Shaping a minibinder against a CENP-V/GFA domain

A binder at this site faces a mixed chemical problem: it must cover nonpolar side chains on strands and loops while accommodating the charges and backbone polar groups around them. The target is a CENP-V/GFA domain-containing protein from leotiomyceta, and the binder is a helical minibinder of 87 residues. All structures are modeled, and every effect on binding is an estimate that no experiment has tested.

Target sequence: MALTGSCMCGAIAYKSDSDAAITALCHCIDCQKWTGGAFTSNAVVAEDDFSVTKGSPKQYDVTGASGKINHHFFCGDCGSSLYTRLDVMPGKIIIKAGGLDNGKANLDNKINVEFYCRDRVSYLQAAEGAKQEHLFG

Starting binder sequence: GNLSPAQKRKLRRRVRKFLKKNPHVRARLEQAGANNGMSPEEALEALFEIMEAAADDADLSDAAILVYVQVFMFMLMIMENARKQAQ

Structure prediction before any mutation:
Amino acid sequence: MALTGSCMCGAIAYKSDSDAAITALCHCIDCQKWTGGAFTSNAVVAEDDFSVTKGSPKQYDVTGASGKINHHFFCGDCGSSLYTRLDVMPGKIIIKAGGLDNGKANLDNKINVEFYCRDRVSYLQAAEGAKQEHLFG
Amino acid sequence: GNLSPAQKRKLRRRVRKFLKKNPHVRARLEQAGANNGMSPEEALEALFEIMEAAADDADLSDAAILVYVQVFMFMLMIMENARKQAQ
């Protein structure tokens, strides 16, 4: 079991049997609004390796520009953002790294890519070594 | 999606037109494919297959096409990263 995580209140927990296939920051406006922060920090894992081990997250769906649904999963009790699943990218779960246990929110100090860099708030700088994408790709 | 053969042909024409109008995006797609051992035609064919399976309509806007291209390039980046870690 490579990763575990939970919400702020502990009502929901999850795991991944594999480490992140890729790590990313997303600066888009939806990510800012959903987290109340400047960006989302993300560990992408295979859906087949991912499971909720305690509780049941609530879901909020948004239709993306492609017409496909972006599913946002969160704790209904405390509001913690937990993970997303994008219908345009089937088979992947995008864990919001802030919920990861055992210091794994640090993503081993490696960010592979940053998305929506045009929306990055001006008081932050690019993560060292990360590929910089103006939009999603 | 469950596109007819005619809709698939229309989708492919629209995507090719989009890439012709956006040579920077085309170059990035071709490079992402090359980083995974794909020829430009192999990368484009794989993109078409993914879009044909996922899209509900052949009349995609340029914004929607861009999302699909970007998601495909992100998936290629994941595959590339997996190979590097296995070495």
């Amino acid at each position: 079991m490579a990763l575990t995580g939970s919400c702020m209140c502990g009502a929901i927990a999850y795991k991944s049997d594999s480490d992140a296939a890729i790590t990313a920051l997303c600066h888009c406006i939806d990510c800012q609004k959903w987290t109340g922060g400047a960006f989302t920090s993300n560990a992408v894992v295979a859906e087949d390796d991912f499971s909720v081990t305690k509780g049941s997250p609530k879901q909020y769906d948004v239709t993306g520009a492609s017409g496909k649904i972006n599913h946002h999963f969160f704790c209904g009790d405390c509001g913690s953002s937990l993970y997303t699943r994008l219908d345009v990218m089937p088979g992947k779960i995008i864990i919001k790294a802030g919920g990861l246990d055992n210091g794994k929110a640090n993503l081993d100090n490696k960010i592979n890519v940053e998305f929506y860099c045009r929306d990055r708030v001006s008081y932050l700088q690019a993560a060292e070594g990360a590929k910089q994408e103006h939009l999603f790709g | 999606g469950n596109l007819s053969p005619a809709q698939k042909r229309k989708l492919r024409r629209r995507v090719r037109k989009f890439l012709k109008k956006n040579p920077h995006v085309r170059a990035r797609l071709e490079q992402a494919g090359a980083n995974n051992g794909m020829s430009p035609e192999e990368a484009l064919e794989a993109l078409f297959e993914i879009m044909e399976a996922a899209a509900d309509d052949a009349d995609l806007s340029d914004a929607a096409i861009l999302v699909y291209v970007q998601v495909f390039m992100f998936m290629l980046m994941i595959m590339e990263n997996a190979r590097k870690q296995a070495q």

Each design is made from, and compared with, the working design, meaning the best so far. Substitutions are always in the binder, and target residues are identified as such.

Problem: What do R28→K + Q70→L, in helices 2 and 4, do to the starting design?

Solution: Predicted affinity falls. Lysine preserves the salt bridge to target E133 and adds contact with target L135. Leucine stays against target F136 but trades target L135 for F115. These contacts do not explain the decline, and neither substitution is kept.

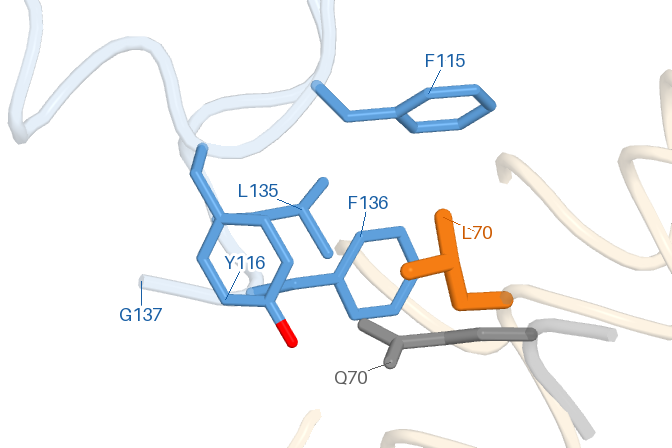
Q70→L, with the old side chain gray, the new one orange, and target residues including F115, L135 and F136 blue. The close-ups each come from a single predicted structure, whose polar contacts are dashed; a bond that most other predictions lack is treated as absent in the text.

Problem: How does Y68→S in helix 4 fare?

Solution: The design is predicted to bind more weakly. Tyrosine lies against target S66 and V88, whereas serine makes no lasting contact, probably because it is too short. The salt bridge from binder D56 to target K68 also disappears.

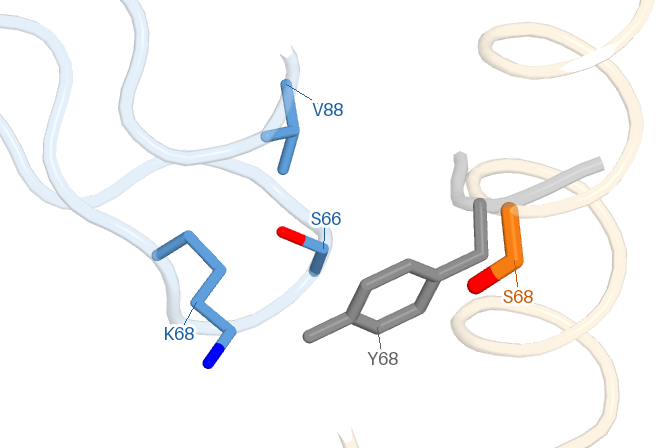
Y68→S beside target S66, K68 and V88.

Problem: What follows from M75→W in helix 4?

Solution: Predicted affinity is about the same, so methionine stays. Both side chains touch target M89 and K92. The larger ring apparently fits but finds no new partner.

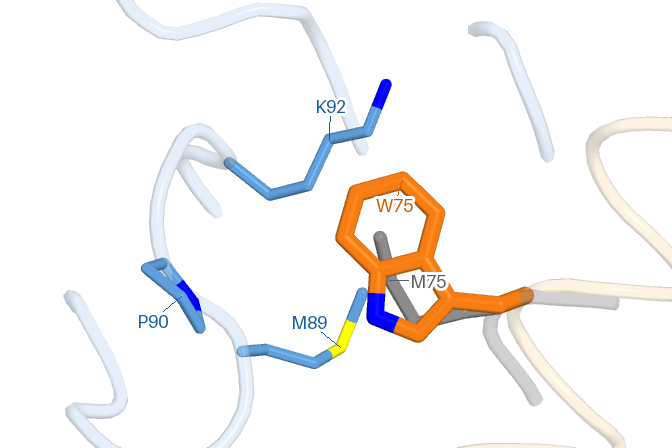
M75→W with target M89, P90 and K92.

Problem: What is the effect of I78→V, further along helix 4?

Solution: Predicted binding is weaker. Valine still meets target I22, but binder N81 loses its hydrogen bond to the backbone of target A21. Isoleucine's extra carbon may help seat this end of the helix.

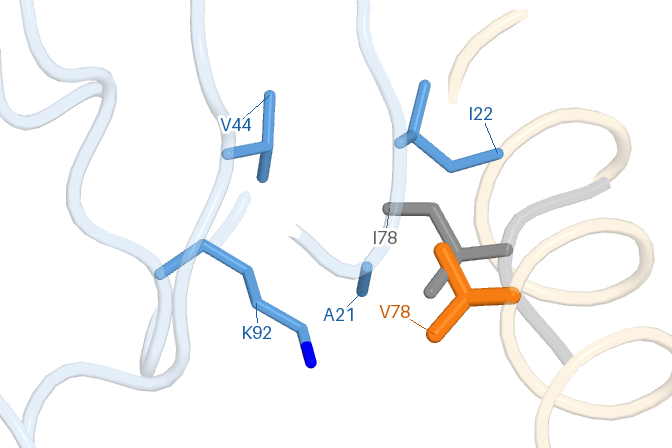
I78→V near target A21, I22 and V44.

Problem: How does A54→L + M75→A, spanning helices 3 and 4, compare?

Solution: This is expected to be a weaker binder. Position 54 keeps its backbone hydrogen bond to target K68 and now reaches target P90, while alanine gives up methionine's contacts with target M89 and K92. That loss may outweigh the gain, though the pair does not separate them.

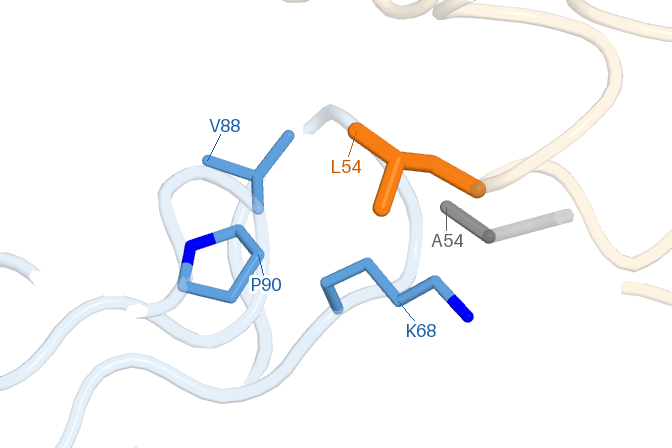
A54→L alongside target K68, V88 and P90.

Problem: What happens with Y68→D in helix 4?

Solution: Predicted affinity falls sharply. No reliable bound arrangement emerges, so there are no new contacts to read. Plausibly, a short, charged side chain is a poor replacement for a ring covering target S66 and nonpolar V88.

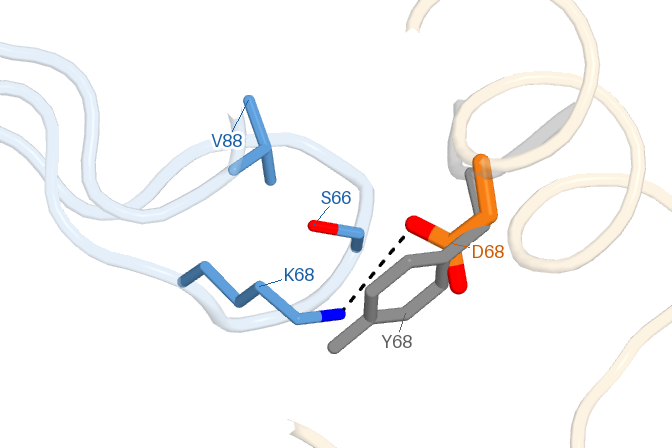
Y68→D with target S66, K68 and V88.

Problem: What do M75→D + M77→V do together in helix 4?

Solution: Predicted affinity decreases. Aspartate forms a salt bridge with target K92 but leaves target M89, and valine loses methionine's reach to target I22, V113 and K131. The new charge pair seems insufficient to repay the lost packing.

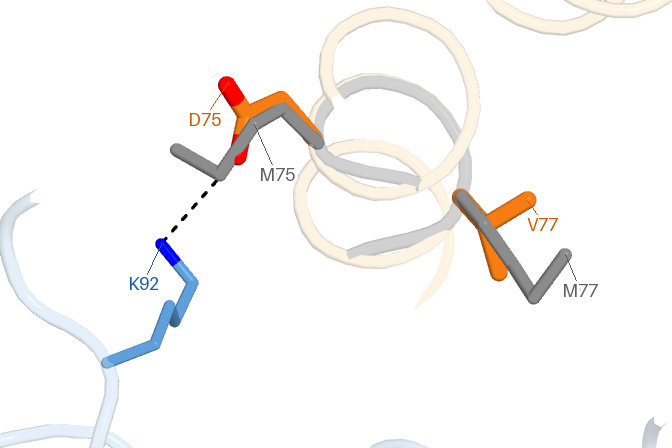
M75→D + M77→V near target K92, with the old binder overlaid on the new pose.

Problem: How does V67→E in helix 4 affect the prediction?

Solution: The design is predicted to bind more tightly and becomes the working design. Valine simply rests against target A65 and S66. Glutamate hydrogen-bonds to their backbone and to the serine side chain, and also touches target G64. Its carboxylate probably suits the hydrogen-bond donors of this loop.

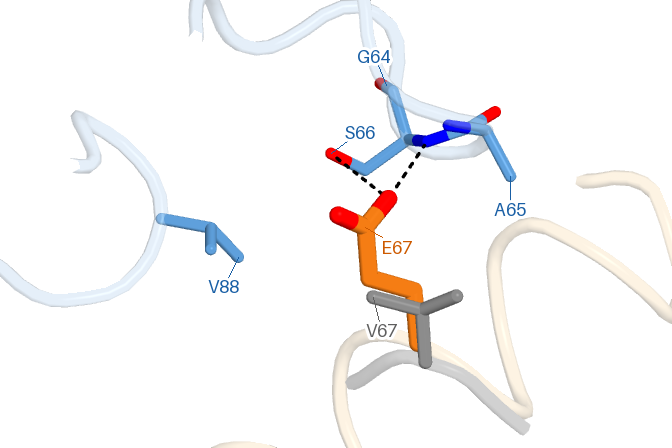
V67→E beside target G64, A65 and S66.

Problem: With binder E67 in place, what does A54→L do alone?

Solution: Predicted affinity rises, and leucine is carried forward. The backbone hydrogen bond to target K68 persists, while the longer side chain reaches target V88 and P90, likely burying more nonpolar surface. This points to M75→A as the liability in the earlier pair, although the background differs.

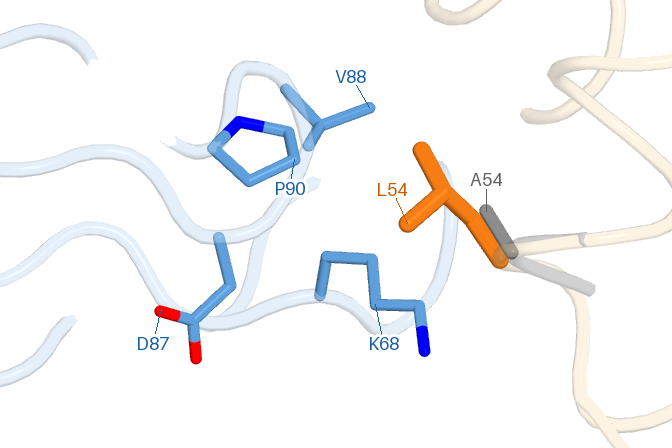
A54→L among target K68, D87, V88 and P90.

Problem: What comes of adding a hydroxyl through F74→Y in helix 4?

Solution: Predicted binding is weaker. Phenylalanine nestles among target I22, V44, M89, F115 and F136, and tyrosine loses the last of these. The hydroxyl may be hard to accommodate in such oily surroundings.

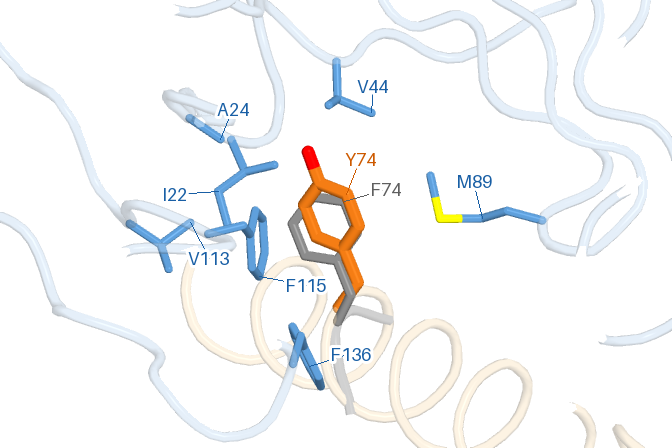
F74→Y amid target I22, V44, M89, F115 and F136.

Problem: How does L54→Y in helix 3 compare?

Solution: Predicted affinity decreases. Tyrosine retains the backbone hydrogen bond to target K68 and contact with target P90, but no longer touches target V88. Branched leucine appears to match this patch better than a flat ring.

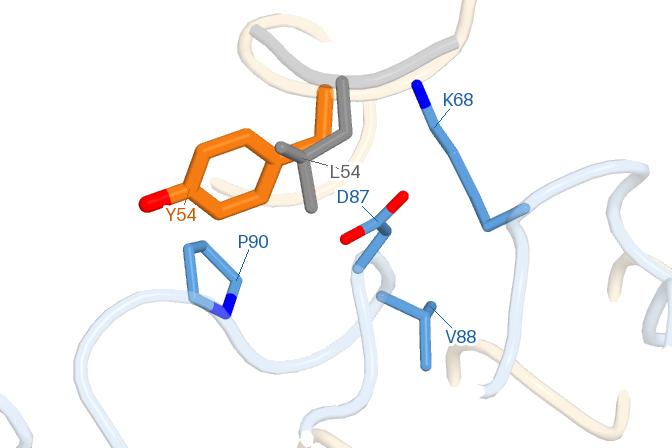
L54→Y near target K68, V88 and P90.

Problem: What does N81→E do, late in helix 4?

Solution: Predicted binding is essentially unchanged, and asparagine remains. A hydrogen bond to the backbone of target A21 gives way to a salt bridge with target K110, apparently an even exchange.

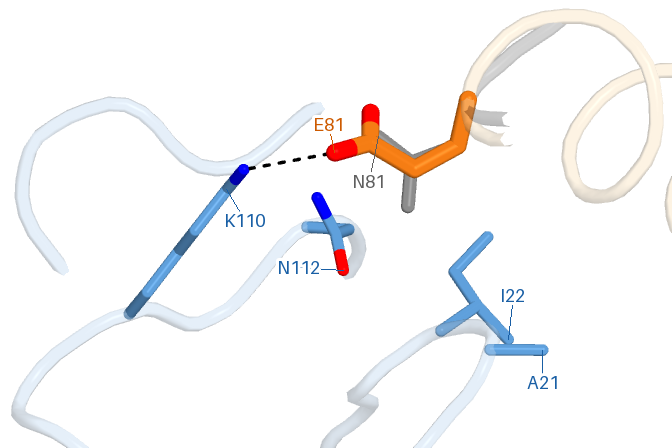
N81→E with target A21, K110 and N112.

Problem: And Q85→K, near the binder's C terminus?

Solution: Predicted affinity holds about level, so lysine is not adopted. Glutamine has no steady partner, while lysine hydrogen-bonds to the backbone of target A20. Competition from water, or contacts lost elsewhere, may cancel the gain.

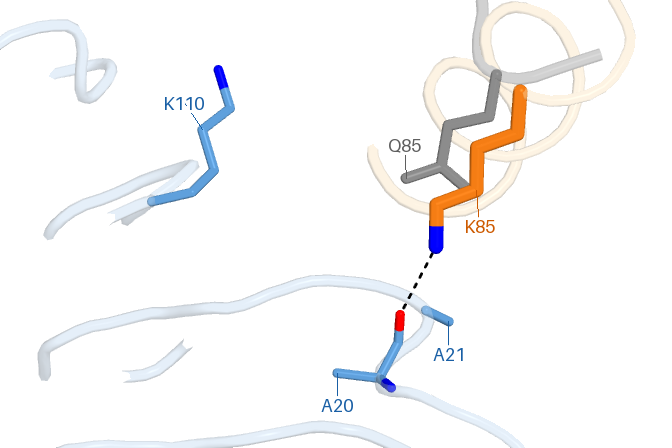
Q85→K beside target A20, A21 and K110.

Problem: What results from Y68→H + F74→V in helix 4?

Solution: The design is expected to bind about as well, and the working design stands. Histidine preserves tyrosine's contacts with target S66 and V88. Valine keeps only target M89 and F115, but binder V25 and L66 pick up target L135 and F136, respectively, which may compensate.

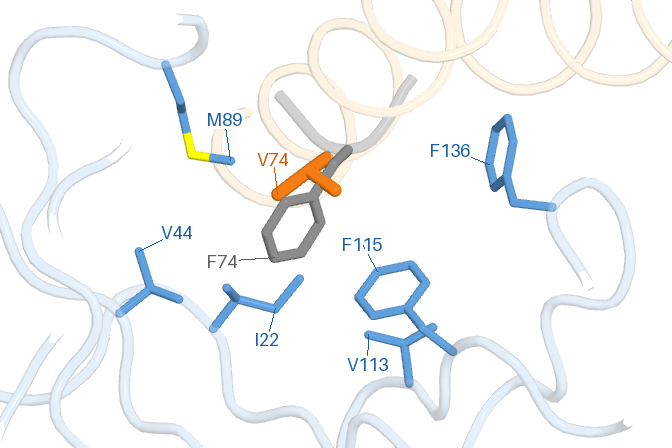
F74→V among target I22, M89, F115 and F136.

Problem: How does D56→F + E67→T, in a loop and helix 4, fare?

Solution: Predicted binding is far weaker, and the binder shifts on the target. The salt bridge to target K68 and the hydrogen bonds to target A65 and S66 vanish. Phenylalanine instead meets target K110, and threonine target A21 and K92. The acidic residues may jointly hold the binder in register, but their shares cannot be separated.

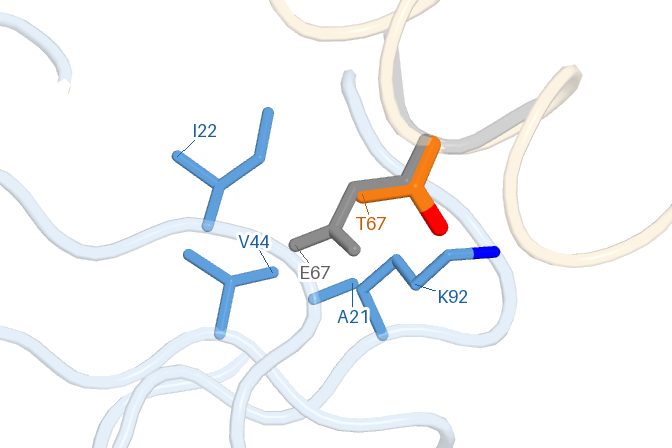
E67→T near target A21 and K92, with the old binder overlaid on the new pose.

Problem: What is the effect of A64→D, early in helix 4?

Solution: Predicted affinity falls steeply. Alanine only grazes target A65 and S66. Aspartate sits against that serine, while binder Y68 loses target V88 and binder V71 loses target F136. Added bulk and charge a turn from binder E67 may unsettle the helix's fit.

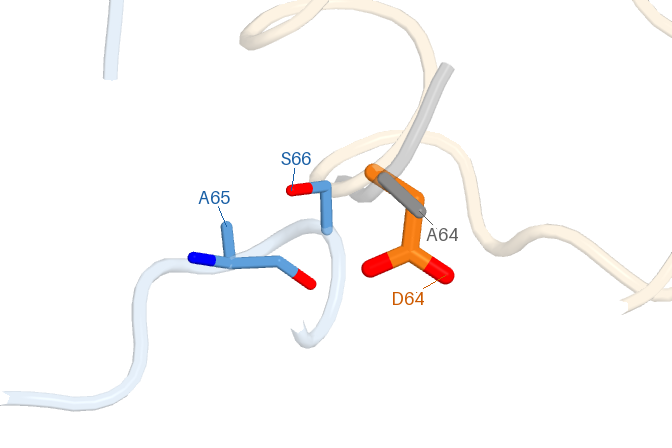
A64→D beside target A65 and S66.

Problem: What happens with I78→T in helix 4?

Solution: The design is predicted to bind more weakly. Threonine touches target A21 in place of I22. Together with the valine result, this suggests that the site prefers isoleucine's larger nonpolar surface.

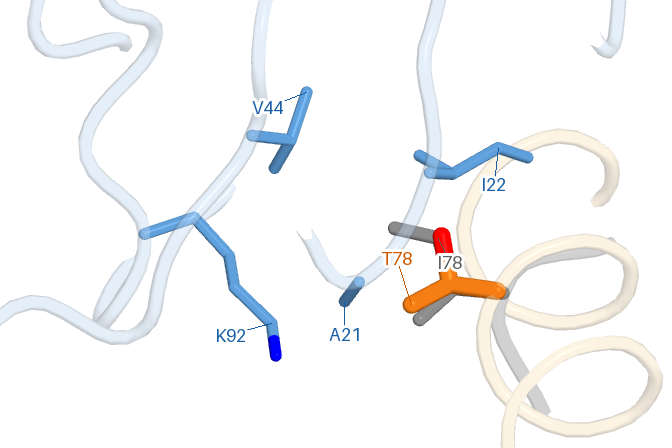
I78→T with target A21, I22 and V44.

Problem: What does M77→V in helix 4 do on its own?

Solution: This is expected to be a much weaker binder. Methionine extends to target V113, K131 and E133, whereas valine meets target I22 and K131. Binder E67 and Y68 also lose some packing, hinting that the long, flexible side chain helps position the whole helix.

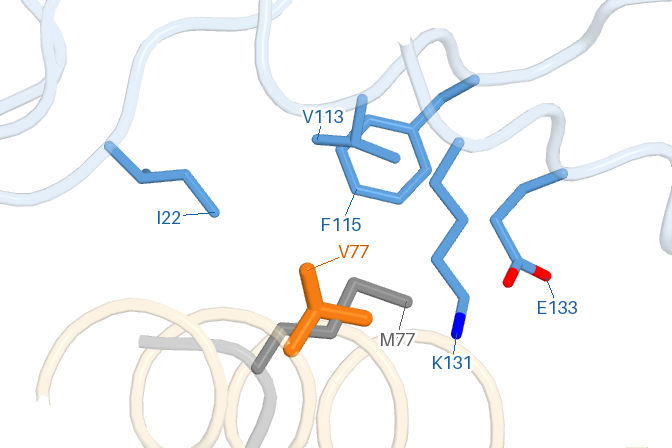
M77→V among target I22, V113, K131 and E133.

Problem: How does R28→K + I50→Y, in helices 2 and 3, compare?

Solution: Predicted affinity increases, and both substitutions are kept. Isoleucine has no lasting contact, but tyrosine hydrogen-bonds to the backbone of target V88. Lysine maintains arginine's salt bridge to target E133 and hydrogen bond to the backbone of target G137. Tyrosine's new bond is a plausible cause, though neither substitution is tested alone.

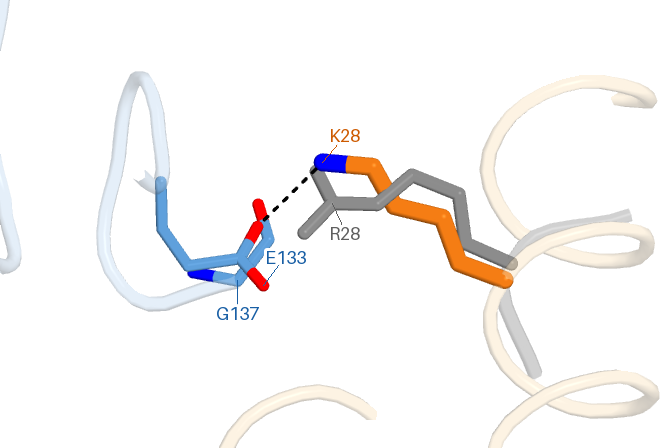
R28→K beside target E133 and G137.

The best design overall carries R28→K + I50→Y + A54→L + V67→E and is predicted to bind far more tightly than the start, with a confidently modeled interface.

Final binder sequence: GNLSPAQKRKLRRRVRKFLKKNPHVRAKLEQAGANNGMSPEEALEALFEYMEALADDADLSDAAILEYVQVFMFMLMIMENARKQAQ

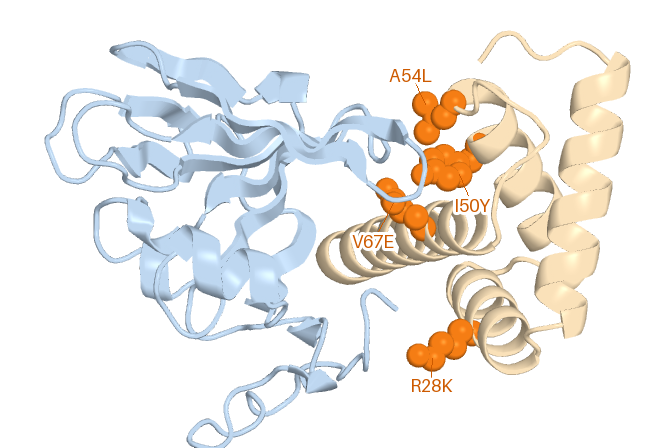
The final complex, with the target pale blue, the binder pale orange, and side chains that differ from the start as orange spheres.

The predictions favor a binder whose helix 4 lays a nonpolar face, made of V71, F74, M75, M77 and I78, across target I22, V88, M89, V113, F115 and F136. On the binder, they prefer long methionine at 77, isoleucine at 78 and a ring at 68. Position 75 accepts methionine or tryptophan. Position 74 favors phenylalanine over tyrosine, although valine is tolerated alongside histidine at 68.

Around that face, the predictions favor glutamate at 67 for the loop at target A65 and S66, and leucine at 54 for target V88 and P90. The best design also pairs binder K28 and D56 with opposite charges and directs binder Y50 to the target backbone, though their individual worth is unresolved. The polar swaps at binder 81 and 85 make little difference. The predictions argue against aspartate at 64, serine or aspartate at 68, shorter side chains at 77 or 78, and removing the acids at 56 and 67 together.